# Designing a minibinder for the AdrD carrier domain

The most distinctive residue of this site is a serine in an Asp-Ser-Leu motif, the place where carrier domains typically hold their phosphopantetheine arm. Just past it runs a helix that exposes leucine, threonine and valine alongside glutamates and lysines. The target was the carrier domain of the non-reducing polyketide synthase AdrD from Penicillium roqueforti, and the binder was a 76-residue miniprotein. All structures here were computed, and each effect reflects a model's assessment of the predicted interface, not a measurement.

Target sequence: SGHFMVVQEMLCDLLGIASDELLPSSNLEDIGVDSLMRTEVLVEIKKRFNFTIDTSSFVEIPDILTLVQTIFPDA

Starting binder: SREAMLARIYRLAREVVAQAARETSDPDRIRRYARSFRDSLIDHHLPELLRDESELEEVARRVREAFEREIERYVA

Predicted structure:
């Protein structure tokens, strides 16, 4: 979907990895979203999508699909 | 690498201060928000990235300077 693709592109930009390495079910921590990168992702989500996720909510998001559904709930 | 990590942190400083400036025109609120973010980054994230205490202290100093430079762009 278009929403998955824009979130995927954001993660690829931040993580420096190819888009074919990311599936909807990919675990955020496994692909490299931890500690400092978590902070970078939250800041980038606000920049690109004008959407704010607090840290406590973000740590409970297990995969890319769930992240997409959080940012774009009607997708 | 240290240089890649610093580049990432400098980008965070630019964006965090810019986001604060979009949400308020009050210089004191911009400073407080940015400095709170900076302190959290230094206290909670830098120690996970840097094993050497002297390197940690030097990077923390550079991070503080970077945040102050960004703050001055909007409130000075």

In the starting model, the binder's first helix lay along the target from Leu36 to Lys47, while its second helix reached the target's Ser35, Leu36, Thr39 and Val43. Each design was made from the best sequence so far, called the parent sequence, and compared with it. Below, residues belong to the binder unless identified as the target's.

Design 1. Lysine in place of Arg8, leucine in place of Ile9 and lysine in place of Glu23 were predicted to impair binding severely. The model could no longer place the binder with confidence. Arg8 had formed a salt bridge with the target's Glu40 and, like Ile9, rested against the target's Leu36. Glu23 had paired with the target's Lys46, so reversing its charge may have turned attraction into repulsion, though the three mutations could not be judged separately.

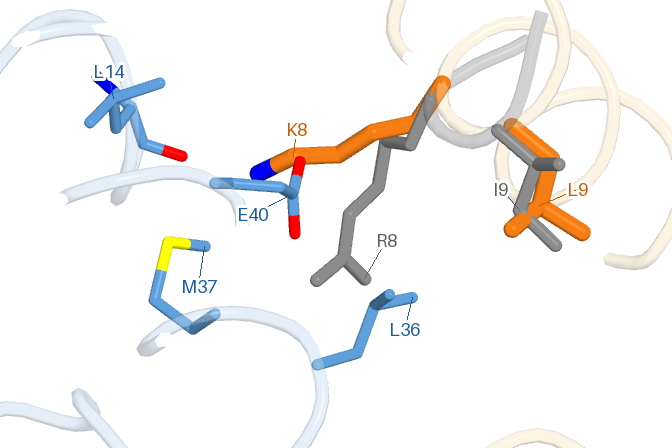
Lysine in place of Arg8 and leucine in place of Ile9, overlaid on the parent pose near target Leu36 and Glu40, with old side chains gray, new ones orange and target residues blue. Each close-up shows one of several predicted models, with close polar atoms joined by dashes; only those that persist from model to model count as bonds in the text.

Design 2. With leucine in place of Arg8, aspartate in place of Glu15 and alanine in place of Glu48, the binder was predicted to bind far more weakly. No reliable pose emerged. Leucine could not reproduce the salt bridge to the target's Glu40, nor alanine the hydrogen bond to its Ser35. Aspartate also shortened a side chain that had lain against the target's Val43 and Lys47.

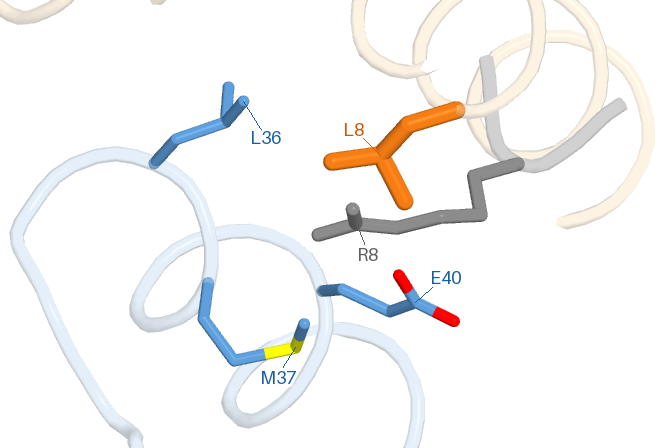
Leucine in place of Arg8, near target Leu36, Met37 and Glu40.

Design 3. Leucine in place of Gln19 was predicted to improve binding, and this became the parent sequence. Glutamine had hydrogen-bonded to the backbone of the target's Val43 and leaned on its Lys46. Leucine gave up that bond but nestled against both Lys46 and Lys47, whose long hydrocarbon stems probably suited a nonpolar partner. Nearby, Arg22 gained a hydrogen bond to the backbone of the target's Lys46. Not every shift looked favorable: Glu15 lost its packing and sat near the target's similarly charged Glu44, and His45 stopped packing against the target's Ser35.

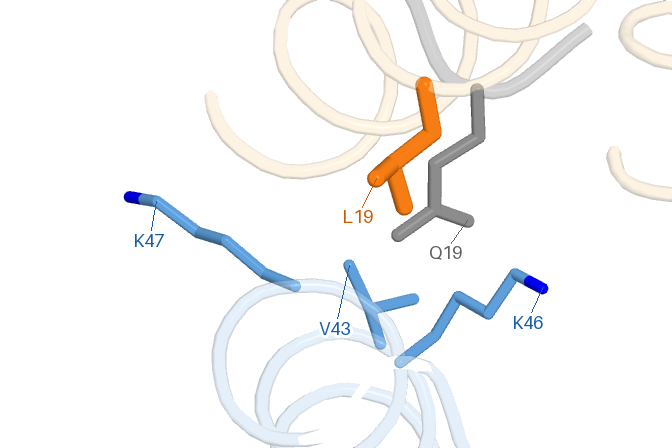
Leucine in place of Gln19, with target Val43, Lys46 and Lys47.

Design 4. Tyrosine in place of Arg8, methionine in place of Leu19 and tyrosine in place of Phe37 were expected to reduce affinity sharply. The binder's position became uncertain. Position 8 lost its charge opposite the target's Glu40, and the newly placed leucine gave way to a more flexible chain. Phe37 had covered the target's Thr39 and Val43, where an added hydroxyl might have been hard to accommodate.

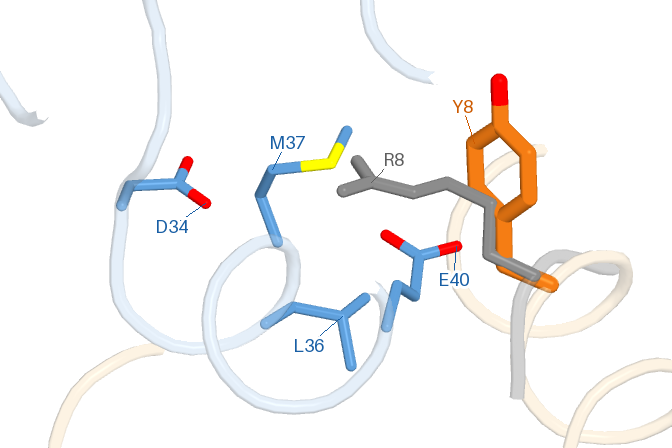
Tyrosine in place of Arg8, overlaid on the parent pose near target Leu36 and Glu40.

Design 5. Glycine in place of Ser25, alanine in place of Glu48 and proline in place of Leu49 left predicted binding about the same, so the parent sequence stayed. Position 25, in a loop, had no consistent target contact before or after. Glu48 gave up a hydrogen bond to the target's Ser35 and a salt bridge with its Arg38. Packing between position 49 and the target's Leu36 vanished, as did the hydrogen bond from His45 to the target's Thr39. That so much could go suggested that this edge of the interface contributed little.

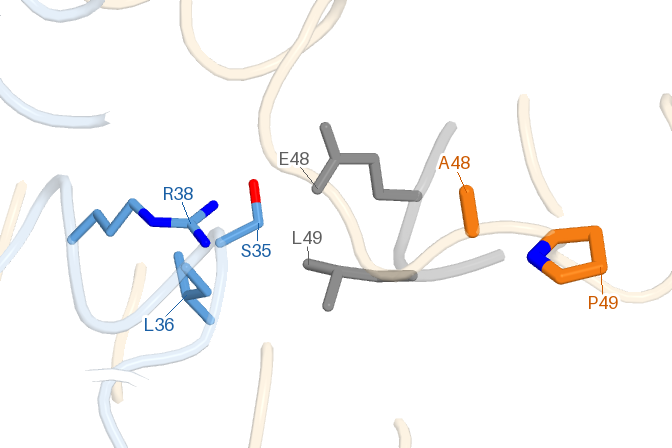
Alanine in place of Glu48 and proline in place of Leu49, with target Ser35, Leu36 and Arg38.

Design 6. A variant with aspartate in place of Leu12, alanine in place of Glu15 and tyrosine in place of Phe37 underperformed badly in silico. It had no dependable binding mode. Leu12 had sat among the target's Thr39, Glu40 and Val43, so aspartate would bring a negative charge into a partly nonpolar patch beside another acid. Together with the altered ring at 37, that may have outweighed any relief from removing Glu15's charge near the target's Glu44.

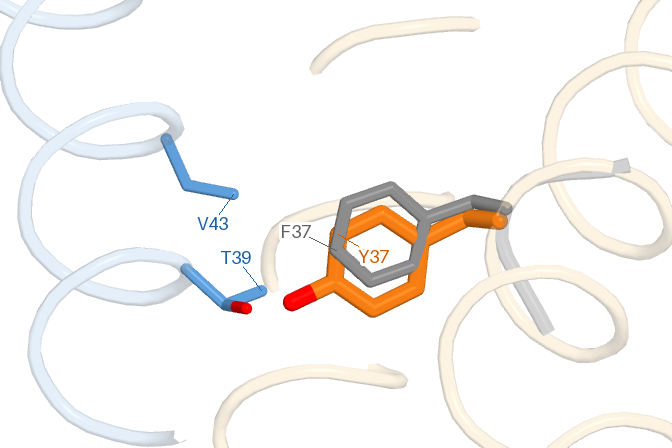
Tyrosine in place of Phe37, overlaid on the parent pose with target Thr39 and Val43.

Design 7. Phenylalanine in place of Arg8, leucine in place of Val16 and glutamate in place of Leu19 were expected to hurt binding greatly. The model found no convincing arrangement. Glutamate might seem a natural partner for the target's Lys46 and Lys47, but it displaced the leucine that had packed against them. Meanwhile, the salt bridge to the target's Glu40 became impossible, and Val16, which had only grazed the target's Val43, grew bulkier.

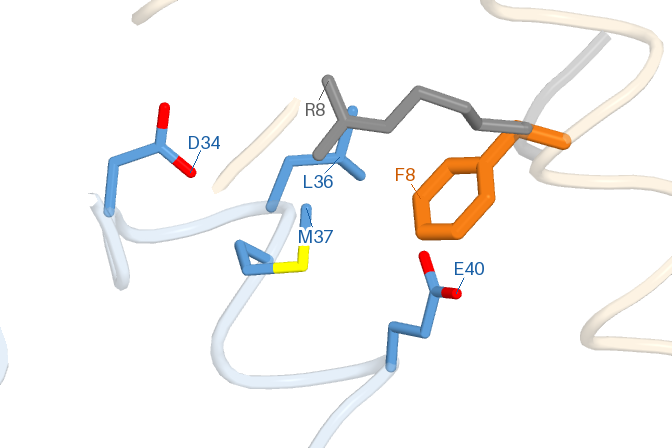
Phenylalanine in place of Arg8, near target Leu36, Met37 and Glu40.

Design 8. With aspartate in place of Glu15, glycine in place of Ser40 and arginine in place of Pro47, the binder was predicted to bind more tightly, and all three were carried forward. Asp15 remained near the target's Glu44 but now packed against its Lys47 and formed a salt bridge with it. Val16 settled onto the target's Val43 and His45 returned to its Ser35, while Ile9 left the target's Leu36 and Glu48 lost its hydrogen bond. The new ion pair was a plausible contributor. Positions 40 and 47 had no lasting target contact, but their mutations could have acted by adjusting the second helix.

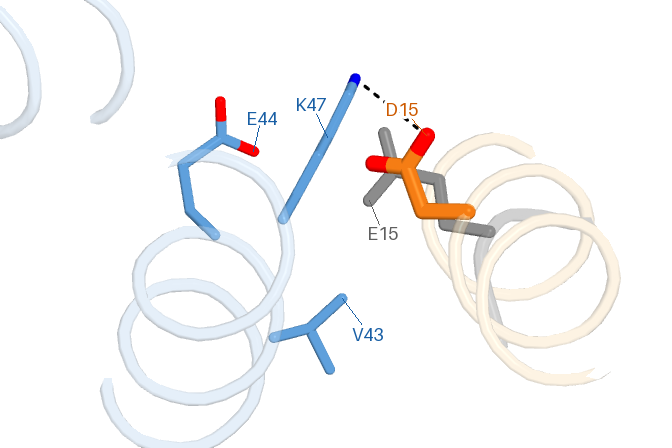
Aspartate in place of Glu15, with target Val43, Glu44 and Lys47.

Design 9. Isoleucine in place of Phe37, phenylalanine in place of Leu41 and arginine in place of Glu48 were predicted to impair binding heavily. The complex lost its well-defined pose. Leu41 and Glu48 had only brushed the target, at Leu36 and Ser35 respectively. Losing the broad ring over the target's Thr39 and Val43 was therefore a likely cause, although a larger residue at 41 could also have crowded the interface.

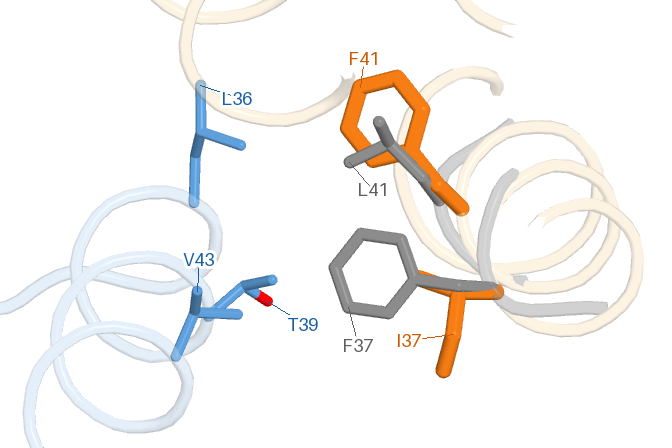
Isoleucine in place of Phe37 and phenylalanine in place of Leu41, overlaid on the parent pose with target Leu36, Thr39 and Val43.

Design 10. Valine in place of Arg11, phenylalanine in place of Leu12 and lysine in place of Arg22 gave much weaker predicted binding. No trustworthy complex was modelled. Arg11 had formed a salt bridge with the target's Glu44, which valine could not do, and Arg22 had hydrogen-bonded to the backbone of the target's Lys46 and Lys47. Phenylalanine kept position 12 hydrophobic but may have been too large for leucine's space.

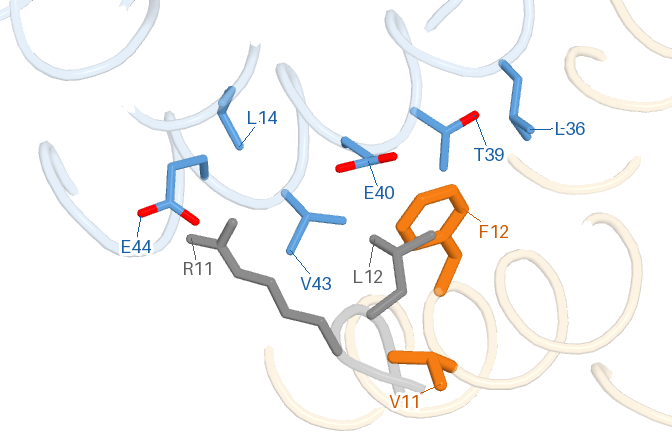
Phenylalanine in place of Leu12 and valine in place of Arg11, near target Thr39, Glu40, Val43 and Glu44.

Design 11. Methionine in place of Arg8, isoleucine in place of Leu12 and glutamine in place of Glu23 were expected to reduce affinity substantially. The docking was again uncertain. Each mutation roughly preserved size, yet those at 8 and 23 removed charges that had paired with the target's Glu40 and Lys46. Isoleucine also branches closer to the backbone than leucine, which may have altered the fit against the target's Val43.

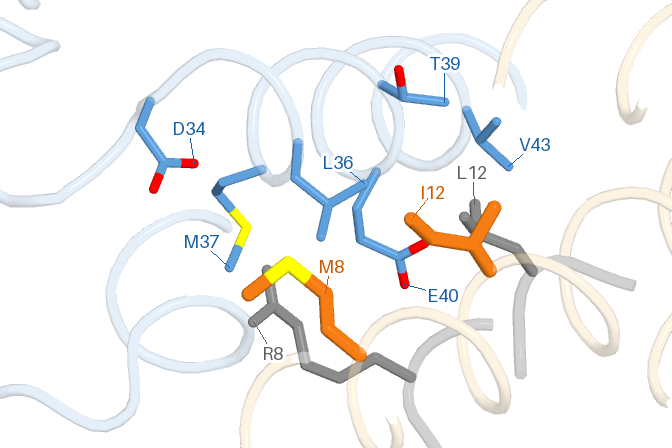
Isoleucine in place of Leu12 and methionine in place of Arg8, near target Leu36, Thr39, Glu40 and Val43.

Design 12. The combination of tryptophan in place of Arg8, arginine in place of Leu12 and tryptophan in place of Arg22 underperformed by a wide margin in silico. The model did not settle on a pose. Arginine at 12 might in principle have taken over pairing with the target's Glu40, but it put a charge where leucine had covered the target's Val43. Rigid rings also replaced flexible hydrogen-bond donors at both ends of the contact strip.

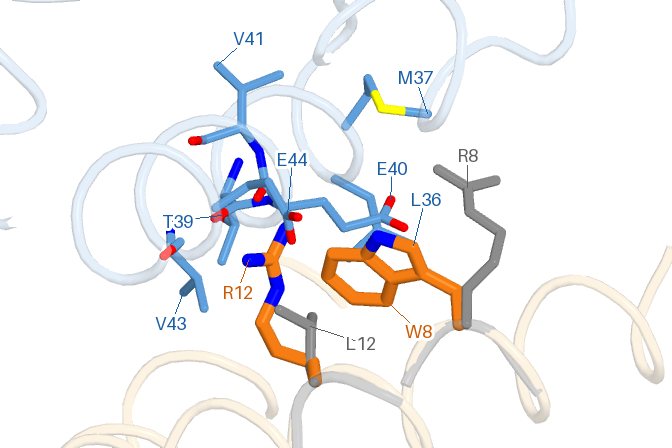
Arginine in place of Leu12 and tryptophan in place of Arg8, overlaid on the parent pose near target Leu36, Glu40 and Val43.

Design 13. With glutamine in place of Arg8, isoleucine in place of Glu23 and valine in place of Phe37, binding was predicted to be far weaker. The interface could not be modelled reliably. Neutral side chains could not sustain the salt bridges to the target's Glu40 and Lys46, and valine was probably too short to span its Thr39 and Val43.

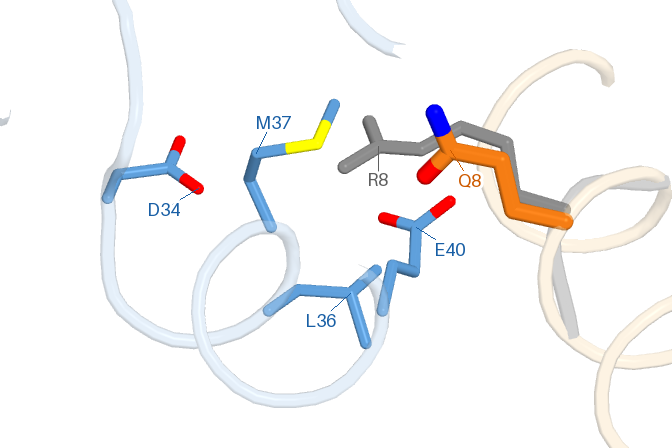
Glutamine in place of Arg8, overlaid on the parent pose near target Leu36 and Glu40.

Design 14. Aspartate in place of Arg22, threonine in place of Glu23 and asparagine in place of Phe37 were expected to hurt binding considerably. The binder's placement was unresolved. Aspartate could not donate arginine's hydrogen bonds to the target backbone, and threonine had no charge for the target's Lys46. Asparagine offered the target's Val43 a small polar group instead of a hydrophobic face.

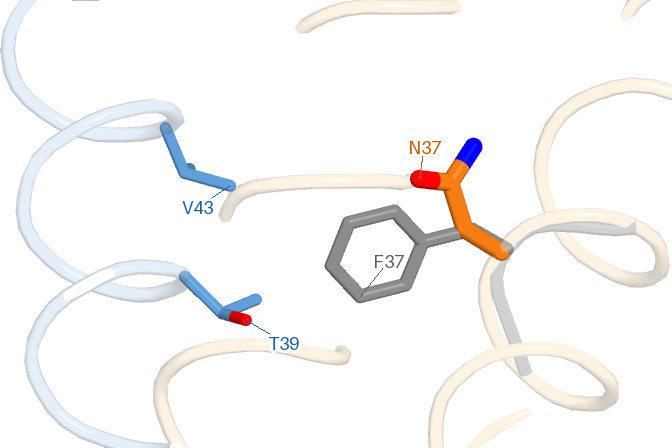
Asparagine in place of Phe37, overlaid on the parent pose with target Thr39 and Val43.

Design 15. Isoleucine in place of Arg22, lysine in place of Phe37 and tyrosine in place of Glu48 were predicted to impair binding drastically, leaving no credible pose. Lysine would have brought a charge to the target's uncharged Thr39 and Val43, and isoleucine had no side-chain donor for the backbone around its Lys46. Glu48's faint contact with the target's Ser35 made that mutation a less likely cause.

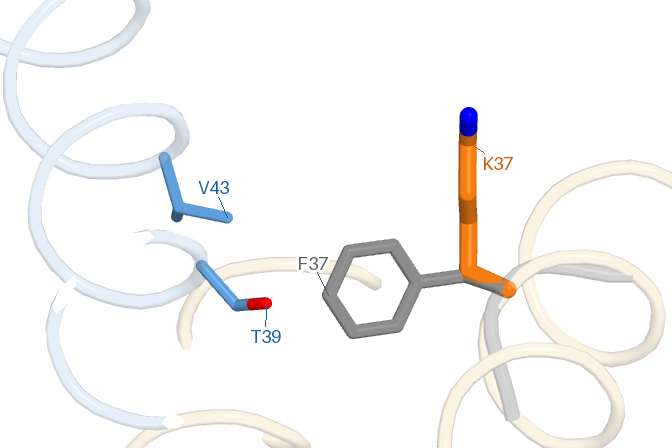
Lysine in place of Phe37, overlaid on the parent pose with target Thr39 and Val43.

Design 16. Serine in place of Arg8 was expected to reduce affinity steeply. This mutation alone was enough to erase confidence in the pose. Arginine had supplied both a long chain against the target's Leu36 and Glu40 and a charged tip for Glu40, and serine offered neither. Losing Arg8 might therefore have explained the earlier designs that replaced it, whatever their other mutations did.

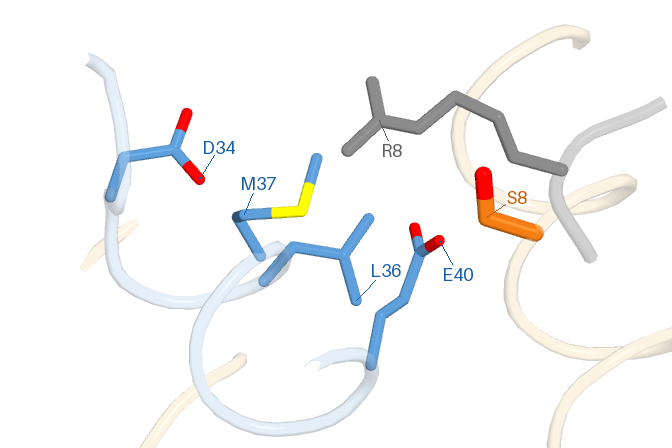
Serine in place of Arg8, near target Leu36, Met37 and Glu40.

Design 17. A binder with alanine in place of Leu12, leucine in place of Val16 and leucine in place of Phe37 was predicted to bind much more weakly. Its orientation on the target was unclear. All three original residues had met the target's Val43. The replacements remained nonpolar, with two shrinking and one growing, which suggested that this patch needed matching shapes as well as hydrophobicity.

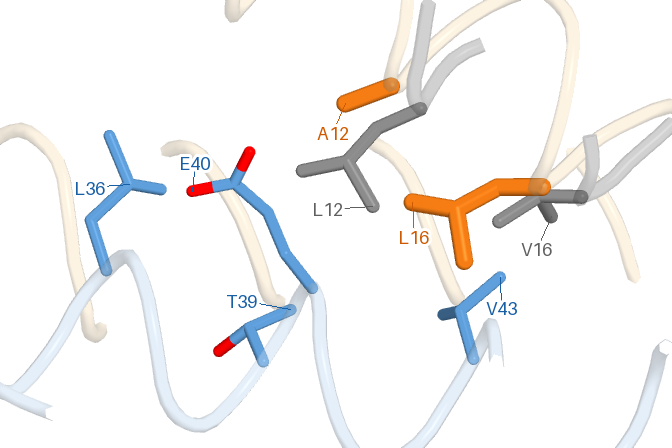
Alanine in place of Leu12 and leucine in place of Val16, overlaid on the parent pose near target Thr39, Glu40 and Val43.

Design 18. Valine in place of Met5, arginine in place of Asp15 and glutamate in place of Tyr33 underperformed severely in silico. The prediction gave no firm pose. Arginine could have complemented the target's Glu44, but it removed the salt bridge with the target's Lys47 and set a positive charge near that lysine. Met5 had only skimmed the target's Leu36 and Tyr33 had no regular target contact, though either mutation might have disturbed the binder's fold.

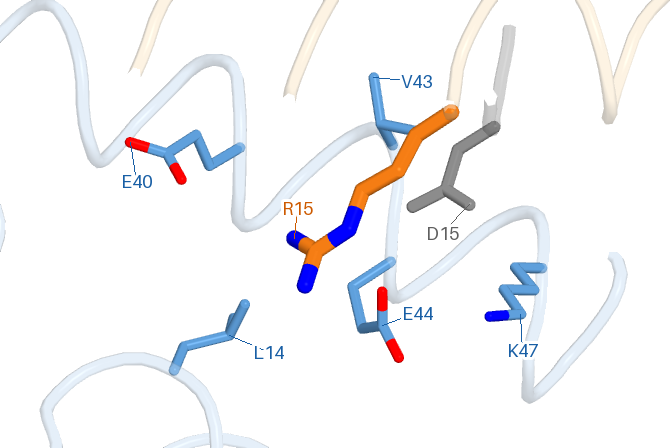
Arginine in place of Asp15, near target Val43, Glu44 and Lys47.

Design 19. Lysine in place of Arg11, threonine in place of Val17 and leucine in place of Ile42 were expected to enhance affinity, and all three were kept. Lys11 preserved the salt bridge with the target's Glu44 and remained near its Lys47, but unlike arginine it stayed clear of the target's Arg48, perhaps easing repulsion. His45 gained packing against the target's Leu36, and Glu48 recovered its hydrogen bond to the target's Ser35. Positions 17 and 42 had no persistent target contact, so the interface did not reveal their share of the effect.

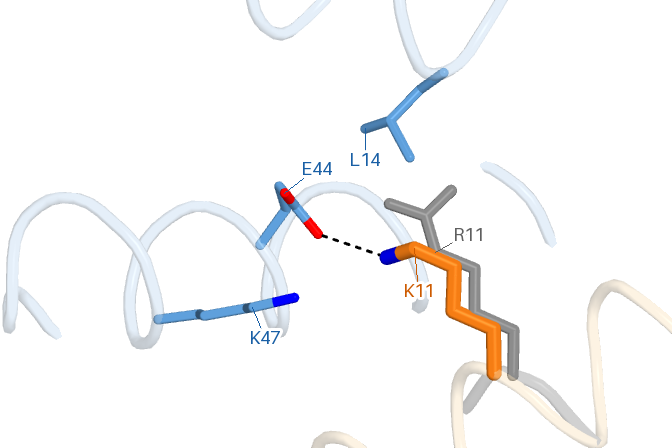
Lysine in place of Arg11, with target Leu14, Glu44 and Lys47.

Design 19 was the best overall. It combined the mutations from designs 3, 8 and 19, had a confidently modelled interface, and was predicted to bind far more tightly than the starting binder.

Final binder: SREAMLARIYKLARDVTALAARETSDPDRIRRYARSFRDGLLDHHLRELLRDESELEEVARRVREAFEREIERYVA

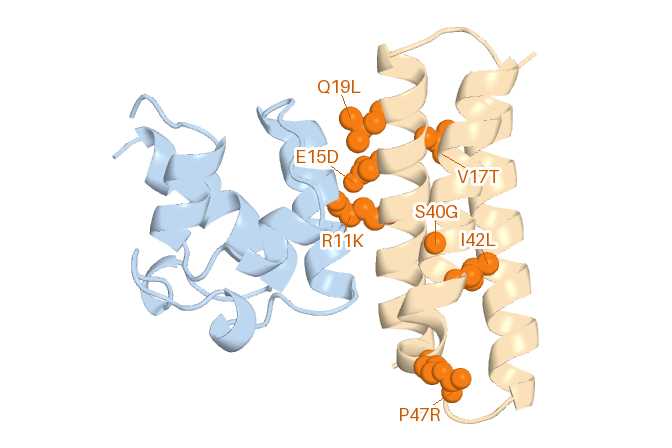
The whole final complex, with the target pale blue, the binder pale orange and side chains that differ from the start as orange spheres.

What did this target want from a binder? The predictions favored a long, positively charged side chain at position 8, with arginine lying against the target's Leu36 and pairing with its Glu40. They also favored a nonpolar cluster of Leu12, Val16 and Phe37 around the target's Val43, with Leu12 and Phe37 extending over its Thr39. Every design that changed one of these four positions was predicted to bind far more weakly, although only Arg8 was tested alone.

Further along the helix, the models favored leucine at 19 against the stem of the target's Lys46, the one improvement traced to a single mutation. The best design also had Lys11 opposite the target's Glu44, Asp15 opposite its Lys47, and Arg22 donating hydrogen bonds to its Lys46 backbone and Asn50. His45 and Glu48 met the region around the target's Ser35, but that edge appeared more forgiving.

The predictions argued against replacing Arg8 and, less directly, against adding charge to the Val43 patch, reshaping the side chains that cover it, or placing positive charges at 15 and 23 near the target's lysines.